Interviewer: The target is protoporphyrinogen oxidase from Candidatus Methanoplasma termitum.

Target sequence: MGNKMPAKAVIYTSRLGKTRKIAKYIAKELHADEFDLKKQSVIDLSKYDHIVLGTGICAGKPYGALVSFLNENRNQLINKKESLFISCMYDDMKGVNQLERVSSELKIRDAFFFHGKGEKNDAGMEVSVDEFIKEMLKR

Starting minibinder sequence: GASPEEAEEIEAAAAEVFGQLEALLAALPEGPMALKVRMALRLLRRHRRPGPSARSKRRVIRQMRELVREVVRFLRAQ

This is the structural model for those sequences.
């Protein structure tokens, strides 16, 4: 059955660049195609088995481009693995509560958050992002 | 800064609440509470690493103890 990796896409929306930086790092490490929803709202999902979604948070809400993308592609996504990461400023249970609300709203249970205040790896990326990548490689 | 004794005390408290949340997660039905506990366990694991300050670790431990009580109340209401 071999060593064939599931084909992955990282699809994200970013307002201030933080989510974009994280998404590009994740896509590189997962060998995934990356899609910025500010540049491209229509994506051929047929070739991907695993969709990794990323968003920042404004007023406790994910960015509307991501919500629209999910609504418009619901039928294509039914048979695909979905994972979510968010960028938020909280490094405690406020972040967990925010992630739970967004996860419930978007109906994506495989969800993580990054706050940017944690220990950094040699690439200047929060170590928790490497932990997320390890989990995504198991999907 | 934290003394070695303080760091050991904090880690013991973190380990205790981590174990409590793991046990509660095993009893939880799938749903928003189970998801919240899983996310909280990931947060606590991150805070047990060397980087976070003693103050930050204590804050998160206190929040996790509050979550334990919340989960117990949720399970009793089932």
């Amino acid at each position: 059955m071999g060593n064939k990796m599931p084909a992955k896409a990282v699809i994200y929306t970013s307002r201030l660049g933080k989510t974009r930086k994280i998404a590009k790092y994740i896509a590189k490490e997962l060998h995934a195609d990356e899609f910025d929803l500010k540049k491209q709202s229509v994506i051929d999902l047929s070739k991907y088995d695993h969709i990794v979604l990323g968003t920042g948070i404004c007023a406790g809400k994910p960015y509307g481009a991501l919500v629209s993308f999910l609504n418009e592609n619901r039928n294509q996504l039914i048979n695909k693995k979905e994972s979510l990461f968010i960028s938020c400023m909280y490094d405690d249970m406020k972040g967990v509560n925010q992630l739970e609300r967004v996860s419930s709203e978007l109906k994506i249970r495989d969800a993580f958050f990054f706050h940017g205040k944690g220990e950094k790896n040699d690439a200047g990326m929060e170590v928790s992002v490497d932990e997320f990548i390890k989990e995504m490689l198991k999907r | 800064g934290a003394s070695p004794e303080e760091a050991e005390e904090i880690e013991a408290a973190a380990a205790e609440v981590f174990g409590q949340l793991e046990a509660l997660l095993a009893a939880l039905p799938e749903g928003p509470m189970a998801l919240k506990v899983r996310m909280a366990l990931r947060l606590l694991r991150r805070h047990r690493r060397p980087g976070p300050s003693a103050r930050s670790k204590r804050r998160v431990i206190r929040q996790m103890r509050e979550l334990v009580r919340e989960v117990v109340r949720f399970l009793r209401a089932q």

Designer: All structures here, and every rise or fall in binding, are computed predictions that no measurement has confirmed.

Interviewer: What does Lys36Phe do in the binder's second helix?

Designer: It gives a predicted loss. Lys36 hydrogen-bonds to the target's Asn97, which a phenyl ring cannot do. The ring instead lies against target Met93, Val96, Phe112 and Phe113, with the binder in a different pose. Those hydrophobic contacts apparently do not make up for the original arrangement.

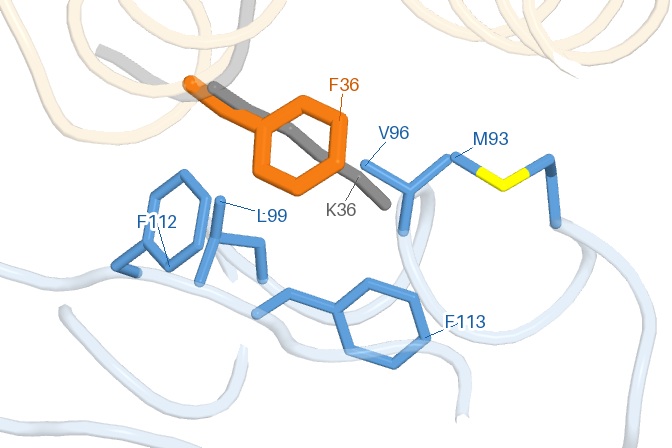
Lys36Phe near target Met93, Val96, Phe112 and Phe113, with the old binder laid onto the new pose, the old side chain gray, the new one orange and target residues blue. Throughout, dashed lines are the polar contacts of just the one model drawn; a bond that most other predictions lack is treated as absent in the text.

Interviewer: And Lys36Glu at the same position?

Designer: That mutant ranks far lower, and it cannot be placed reliably on the target. Glutamate cannot donate a hydrogen bond to target Asn97 as lysine does, and its negative charge may be repelled by the target's nearby Glu100. The starting sequence remains the working design.

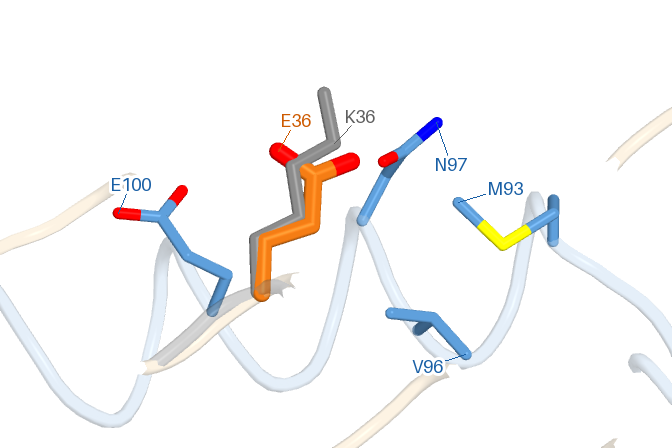
Lys36Glu laid onto the earlier pose, near target Met93, Val96, Asn97 and Glu100.

Interviewer: How does Pro32Asp + Lys36Arg + Met64Leu fare?

Designer: It is a better predicted binder and becomes the working design. Arg36 keeps the hydrogen bond to target Asn97 and also touches Glu100. Leu64, in the third helix, meets target Met93 as methionine did. Pro32 only grazed target Glu100, whereas Asp32 rests against it despite their like charges. Binder Leu35 and His47 also gain contacts with target Glu100 and Asp91, respectively. No single mutation can be given the credit.

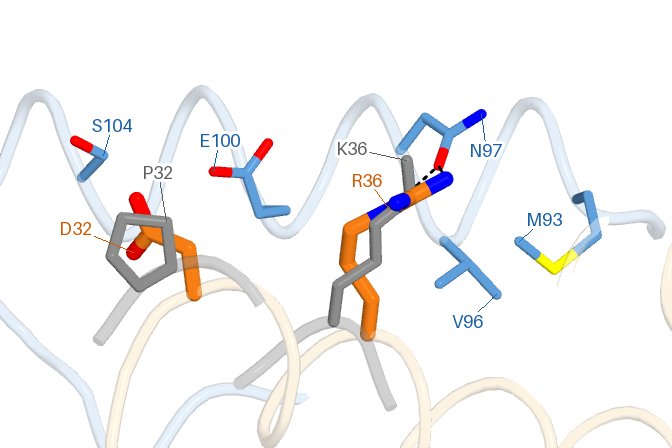
Lys36Arg and Pro32Asp with target Val96, Asn97, Glu100 and Ser104.

Interviewer: What about Ala40Asn + Arg46Leu + Arg59Phe?

Designer: The set is expected to reduce affinity sharply, and no dependable pose emerges. Binder Ala40 only brushed target Met93 and Val96, and Arg46 was similarly loose around target Phe113 and Ser128. Arg59, however, formed salt bridges with target Asp91 and Asp92. Losing those is a plausible cause, though the three mutations cannot be separated.

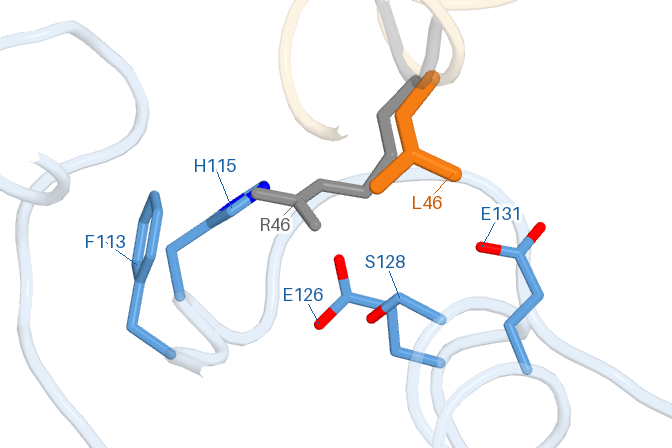
Arg46Leu laid onto the earlier pose, near target Phe113, His115, Glu126 and Ser128.

Interviewer: What happens with Leu43Met + Val60His + Gln63Leu?

Designer: A large predicted loss, with the binder's placement left uncertain. All three original residues touch target Asp92. Leu43 also reaches target Met93 and Val96, while Gln63 hydrogen-bonds to Asp92 and the backbone of Met93. Leucine's side chain cannot make those bonds, but either of the other mutations could also be responsible.

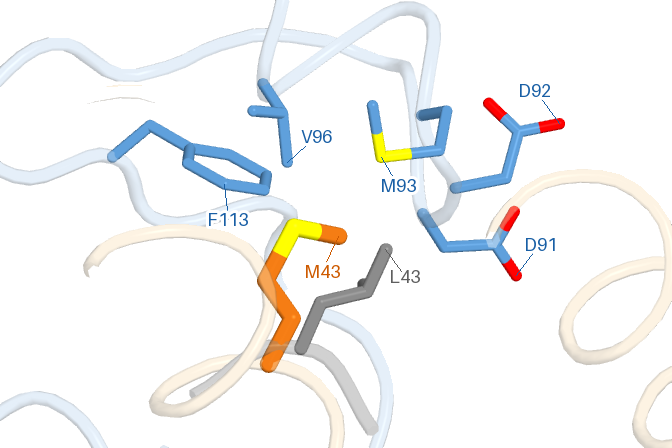
Leu43Met laid onto the earlier pose, near target Asp92, Met93, Val96 and Phe113.

Interviewer: And Val60His alone?

Designer: It too ranks far lower, so this mutation is damaging even without the other two. Valine sits against target Asp92, whereas histidine finds no stable contact. Binder Leu43 loses target Met93, and His47 loses its hydrogen bond to the backbone of target Asp91. New contacts, including a salt bridge from binder Arg46 to target Glu131, do not compensate. The ring may simply fit poorly here.

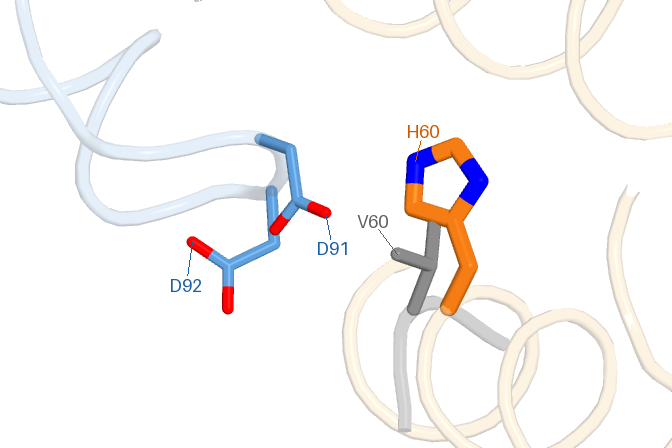
Val60His beside target Asp91 and Asp92.

Interviewer: Where does Met39Arg leave the design?

Designer: It is a much poorer predicted binder, with no trustworthy pose. Met39, in the second helix, lies on the target's Val96 and Leu99. That hydrophobic patch suits methionine, and covering it with a charged group that prefers water is probably costly.

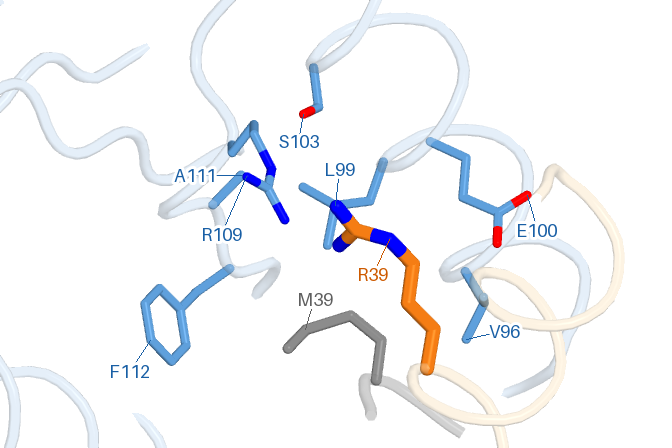
Met39Arg with target Val96, Leu99, Glu100 and Phe112.

Interviewer: What does Leu35Ala change?

Designer: The ranking stays about level, so the working design is kept. Leu35 rests against target Glu100, and alanine makes no lasting contact. Binder Met39 picks up Glu100, while a few other contacts fade. This suggests that the leucine contributes little.

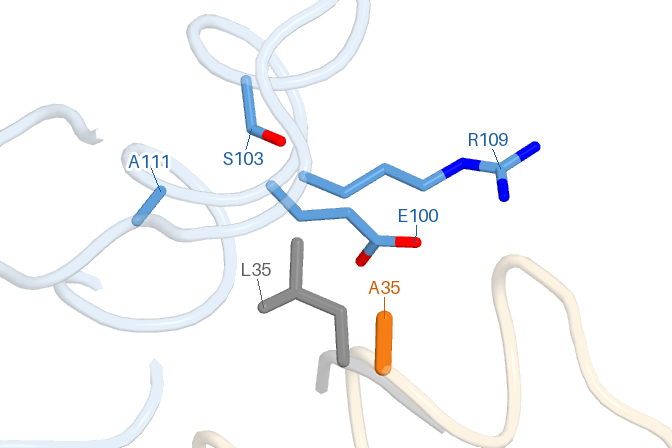
Leu35Ala with target Glu100, Ser103, Arg109 and Ala111.

Interviewer: How about Arg46Met + Arg49His + Leu67Asn?

Designer: That mutant is inferior by the score. Arg49, in a binder loop, forms salt bridges with target Glu119 and Glu131, but histidine only skims Glu119. Met46 settles against target Ser128, which arginine hardly reached. Asn67 still touches target Met93, though it is a more polar partner than leucine. The lost salt bridges may matter, but their effect is not isolated.

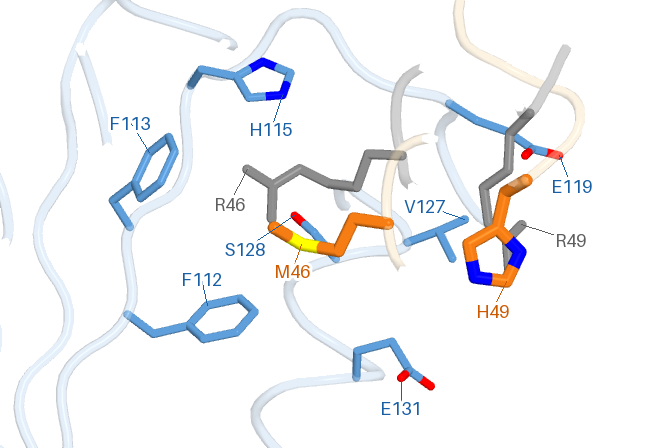
Arg46Met and Arg49His with target Glu119, Val127, Ser128 and Glu131.

Interviewer: What does Leu67Tyr do in the third helix?

Designer: It is expected to enhance affinity, and it joins the working design. Both residues contact target Met93, but an aromatic ring offers methionine a broader surface, which may help. Binder Asp32 also moves away from the like-charged target Glu100, and Met39 takes over from Leu35 in touching that glutamate. Relief of repulsion could therefore contribute too.

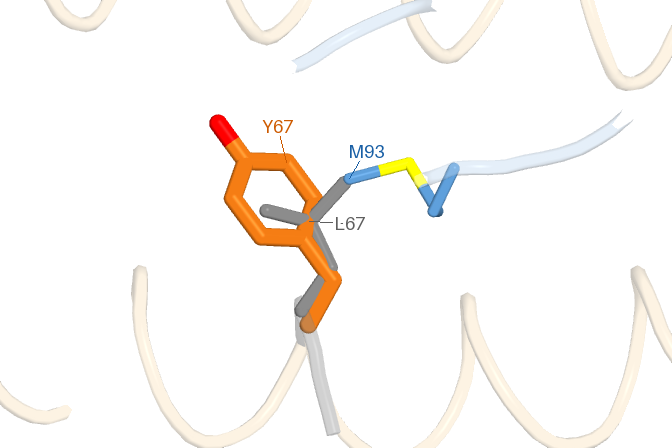
Leu67Tyr beside target Met93.

Interviewer: And His47Lys, in the second helix?

Designer: No appreciable change is predicted, and histidine stays. Lysine preserves the hydrogen bond to the backbone of target Asp91, lies closer against that residue and adds a salt bridge to it. Binder Arg49 loses touch with target Val127. An added charge pair evidently need not improve the prediction.

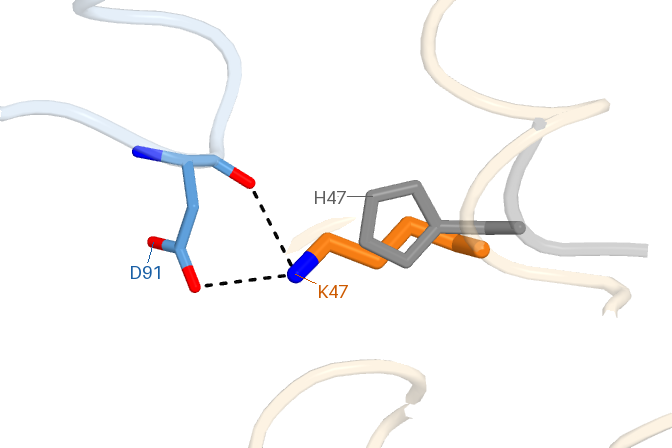
His47Lys beside target Asp91.

Interviewer: What comes of Gly31Arg + Leu35Ile + Arg46Gln?

Designer: The combination ranks lower. In the working design, the backbone of binder loop residue Gly31 hydrogen-bonds to target Arg109. Arg31 has no persistent contact, perhaps because the two positive charges repel. Ile35 touches Arg109 as leucine now does. Gln46 keeps target Ser128 but drops the hydrogen bond that Arg46 now makes to the backbone of target Phe113. Either lost bond might contribute.

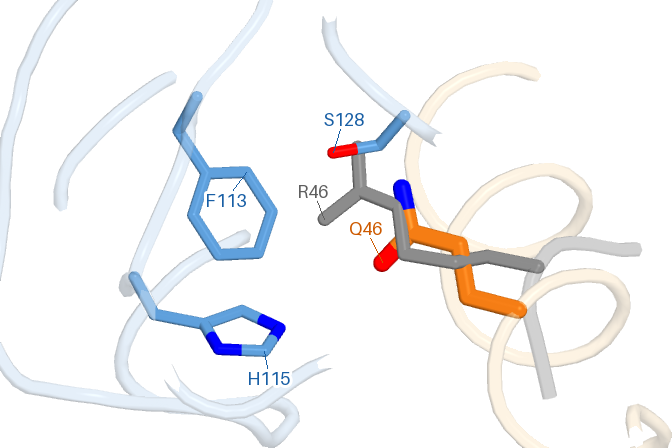
Arg46Gln with target Phe113, His115 and Ser128.

Interviewer: How does Val60Ile compare?

Designer: It brings a large predicted loss. Isoleucine still contacts target Asp92, and the only contact to go is between binder Arg49 and target Val127. That hardly explains the size of the drop. Since histidine also fares badly, there may be little room for anything bigger than valine.

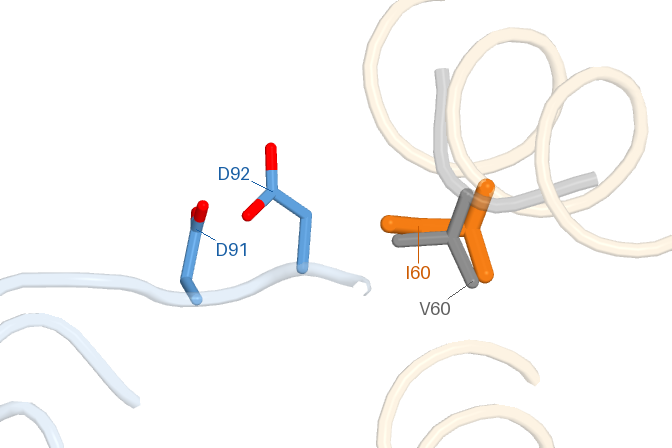
Val60Ile beside target Asp91 and Asp92.

Interviewer: What about Arg36Lys, which restores the starting residue?

Designer: It is superior by the score and is carried forward. By now Arg36 has both a hydrogen bond to target Asn97 and a salt bridge to Glu100. Lysine keeps both and adds contact with target Val96, so its slimmer end may fit better. This hints that the earlier triple mutant owed its predicted gain to Asp32 or Leu64, although the background has since changed.

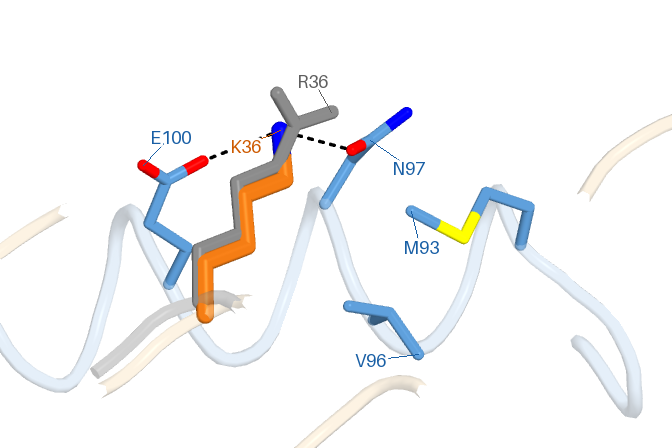
Arg36Lys with target Met93, Val96, Asn97 and Glu100.

Interviewer: What is the effect of Arg42Val?

Designer: Predicted affinity falls steeply. Arg42 extends from the second helix to lie against Phe112 in a target strand, and valine seems too short to follow. Binder Gly31 and Leu35 also lose target Arg109, while Asp32 again nears the like-charged target Glu100. Binder Met39 picks up target Phe112 and Arg45 forms a salt bridge with target Glu131, but these do not offset the loss.

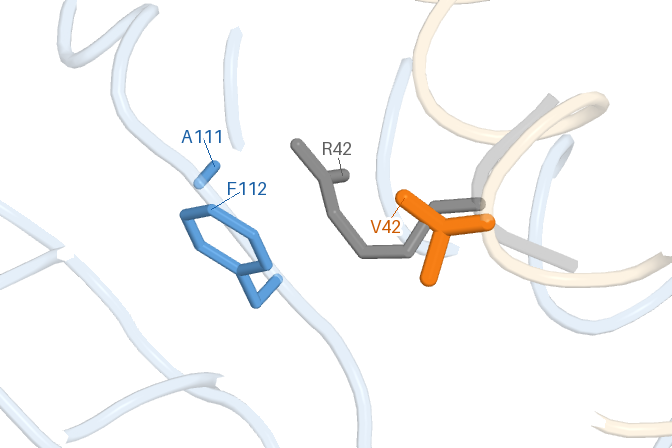
Arg42Val with target Ala111 and Phe112.

Interviewer: And Val60Leu?

Designer: This is a far poorer predicted binder. Leucine keeps the contact with target Asp92, but binder Leu43 trades target Met93 for Phe113, as it did with histidine at position 60. Three larger residues all fare much worse than valine, which points to size more than polarity.

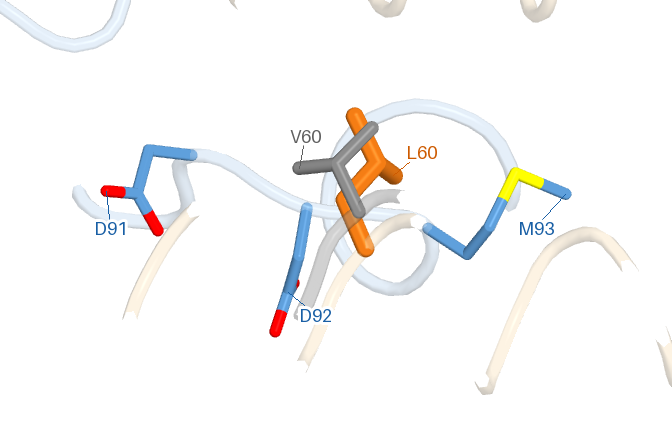
Val60Leu with target Asp91, Asp92 and Met93.

Interviewer: How does Leu35Trp + Ala40Val + Arg46Asn turn out?

Designer: It ranks about the same and is not adopted. Where Leu35 touched target Arg109, tryptophan also covers Leu99, Glu100 and Ser103 and hydrogen-bonds to the Arg109 backbone. Val40 meets target Met93 and Val96, where alanine only grazed Val96. However, Asn46 loses the bond to target Phe113 and scarcely reaches Ser128, while binder Gly31, Met39 and Leu43 each lose a contact. Gains and losses may cancel.

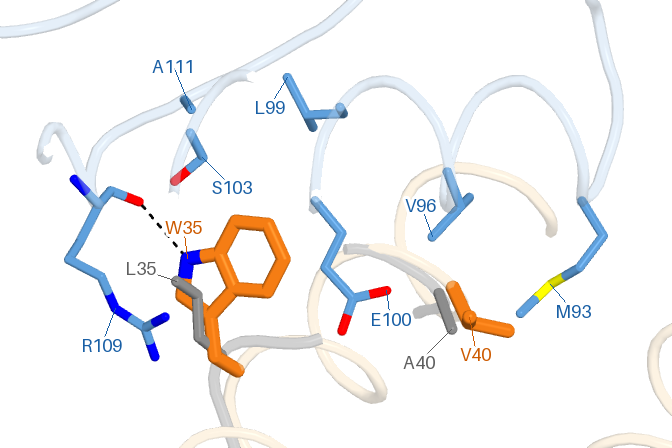
Leu35Trp and Ala40Val with target Met93, Val96, Leu99, Glu100, Ser103 and Arg109.

Interviewer: Which design is best overall?

Designer: The one carrying Pro32Asp + Met64Leu + Leu67Tyr, with Lys36 restored. It ranks far higher than the start, and its interface is predicted with confidence. In that model, binder Asp32 forms a salt bridge with target Arg109.

Final sequence: GASPEEAEEIEAAAAEVFGQLEALLAALPEGDMALKVRMALRLLRRHRRPGPSARSKRRVIRQLREYVREVVRFLRAQ

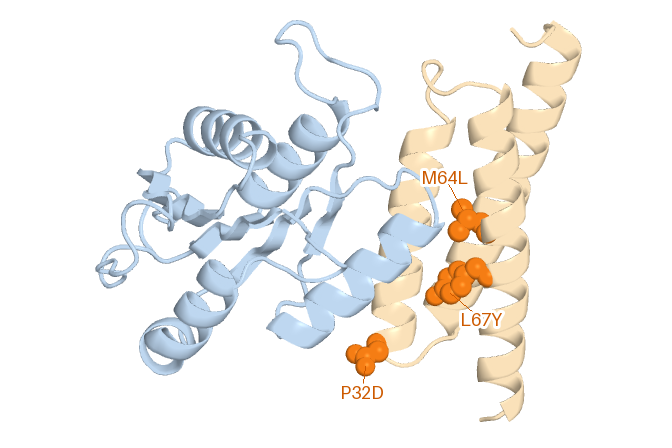
The final complex, with the target pale blue, the binder pale orange and the side chains that differ from the start as orange spheres.

Interviewer: What does this target want from a binder?

Designer: The predictions favor hydrophobic cover for the target's Met93, Val96 and Leu99, supplied by binder Met39, Leu43, Leu64 and an aromatic Tyr67. Around that patch, they favor lysine at binder position 36 for target Asn97 and Glu100, a long side chain such as Arg42 for target Phe112, and a compact valine at position 60 against target Asp92.

The best model also pairs binder Arg59 with target Asp91 and Asp92, Gln63 with Asp92 and the Met93 backbone, and Arg49 with Glu119. These polar contacts look worth keeping, although those residues change only in combinations. Binder positions 35 and 47 appear more tolerant.

The predictions argue against an acidic or aromatic residue at binder position 36, a charge at 39, a short side chain at 42 and added bulk at 60. Extra contacts alone do not ensure a predicted gain, especially when existing ones are displaced.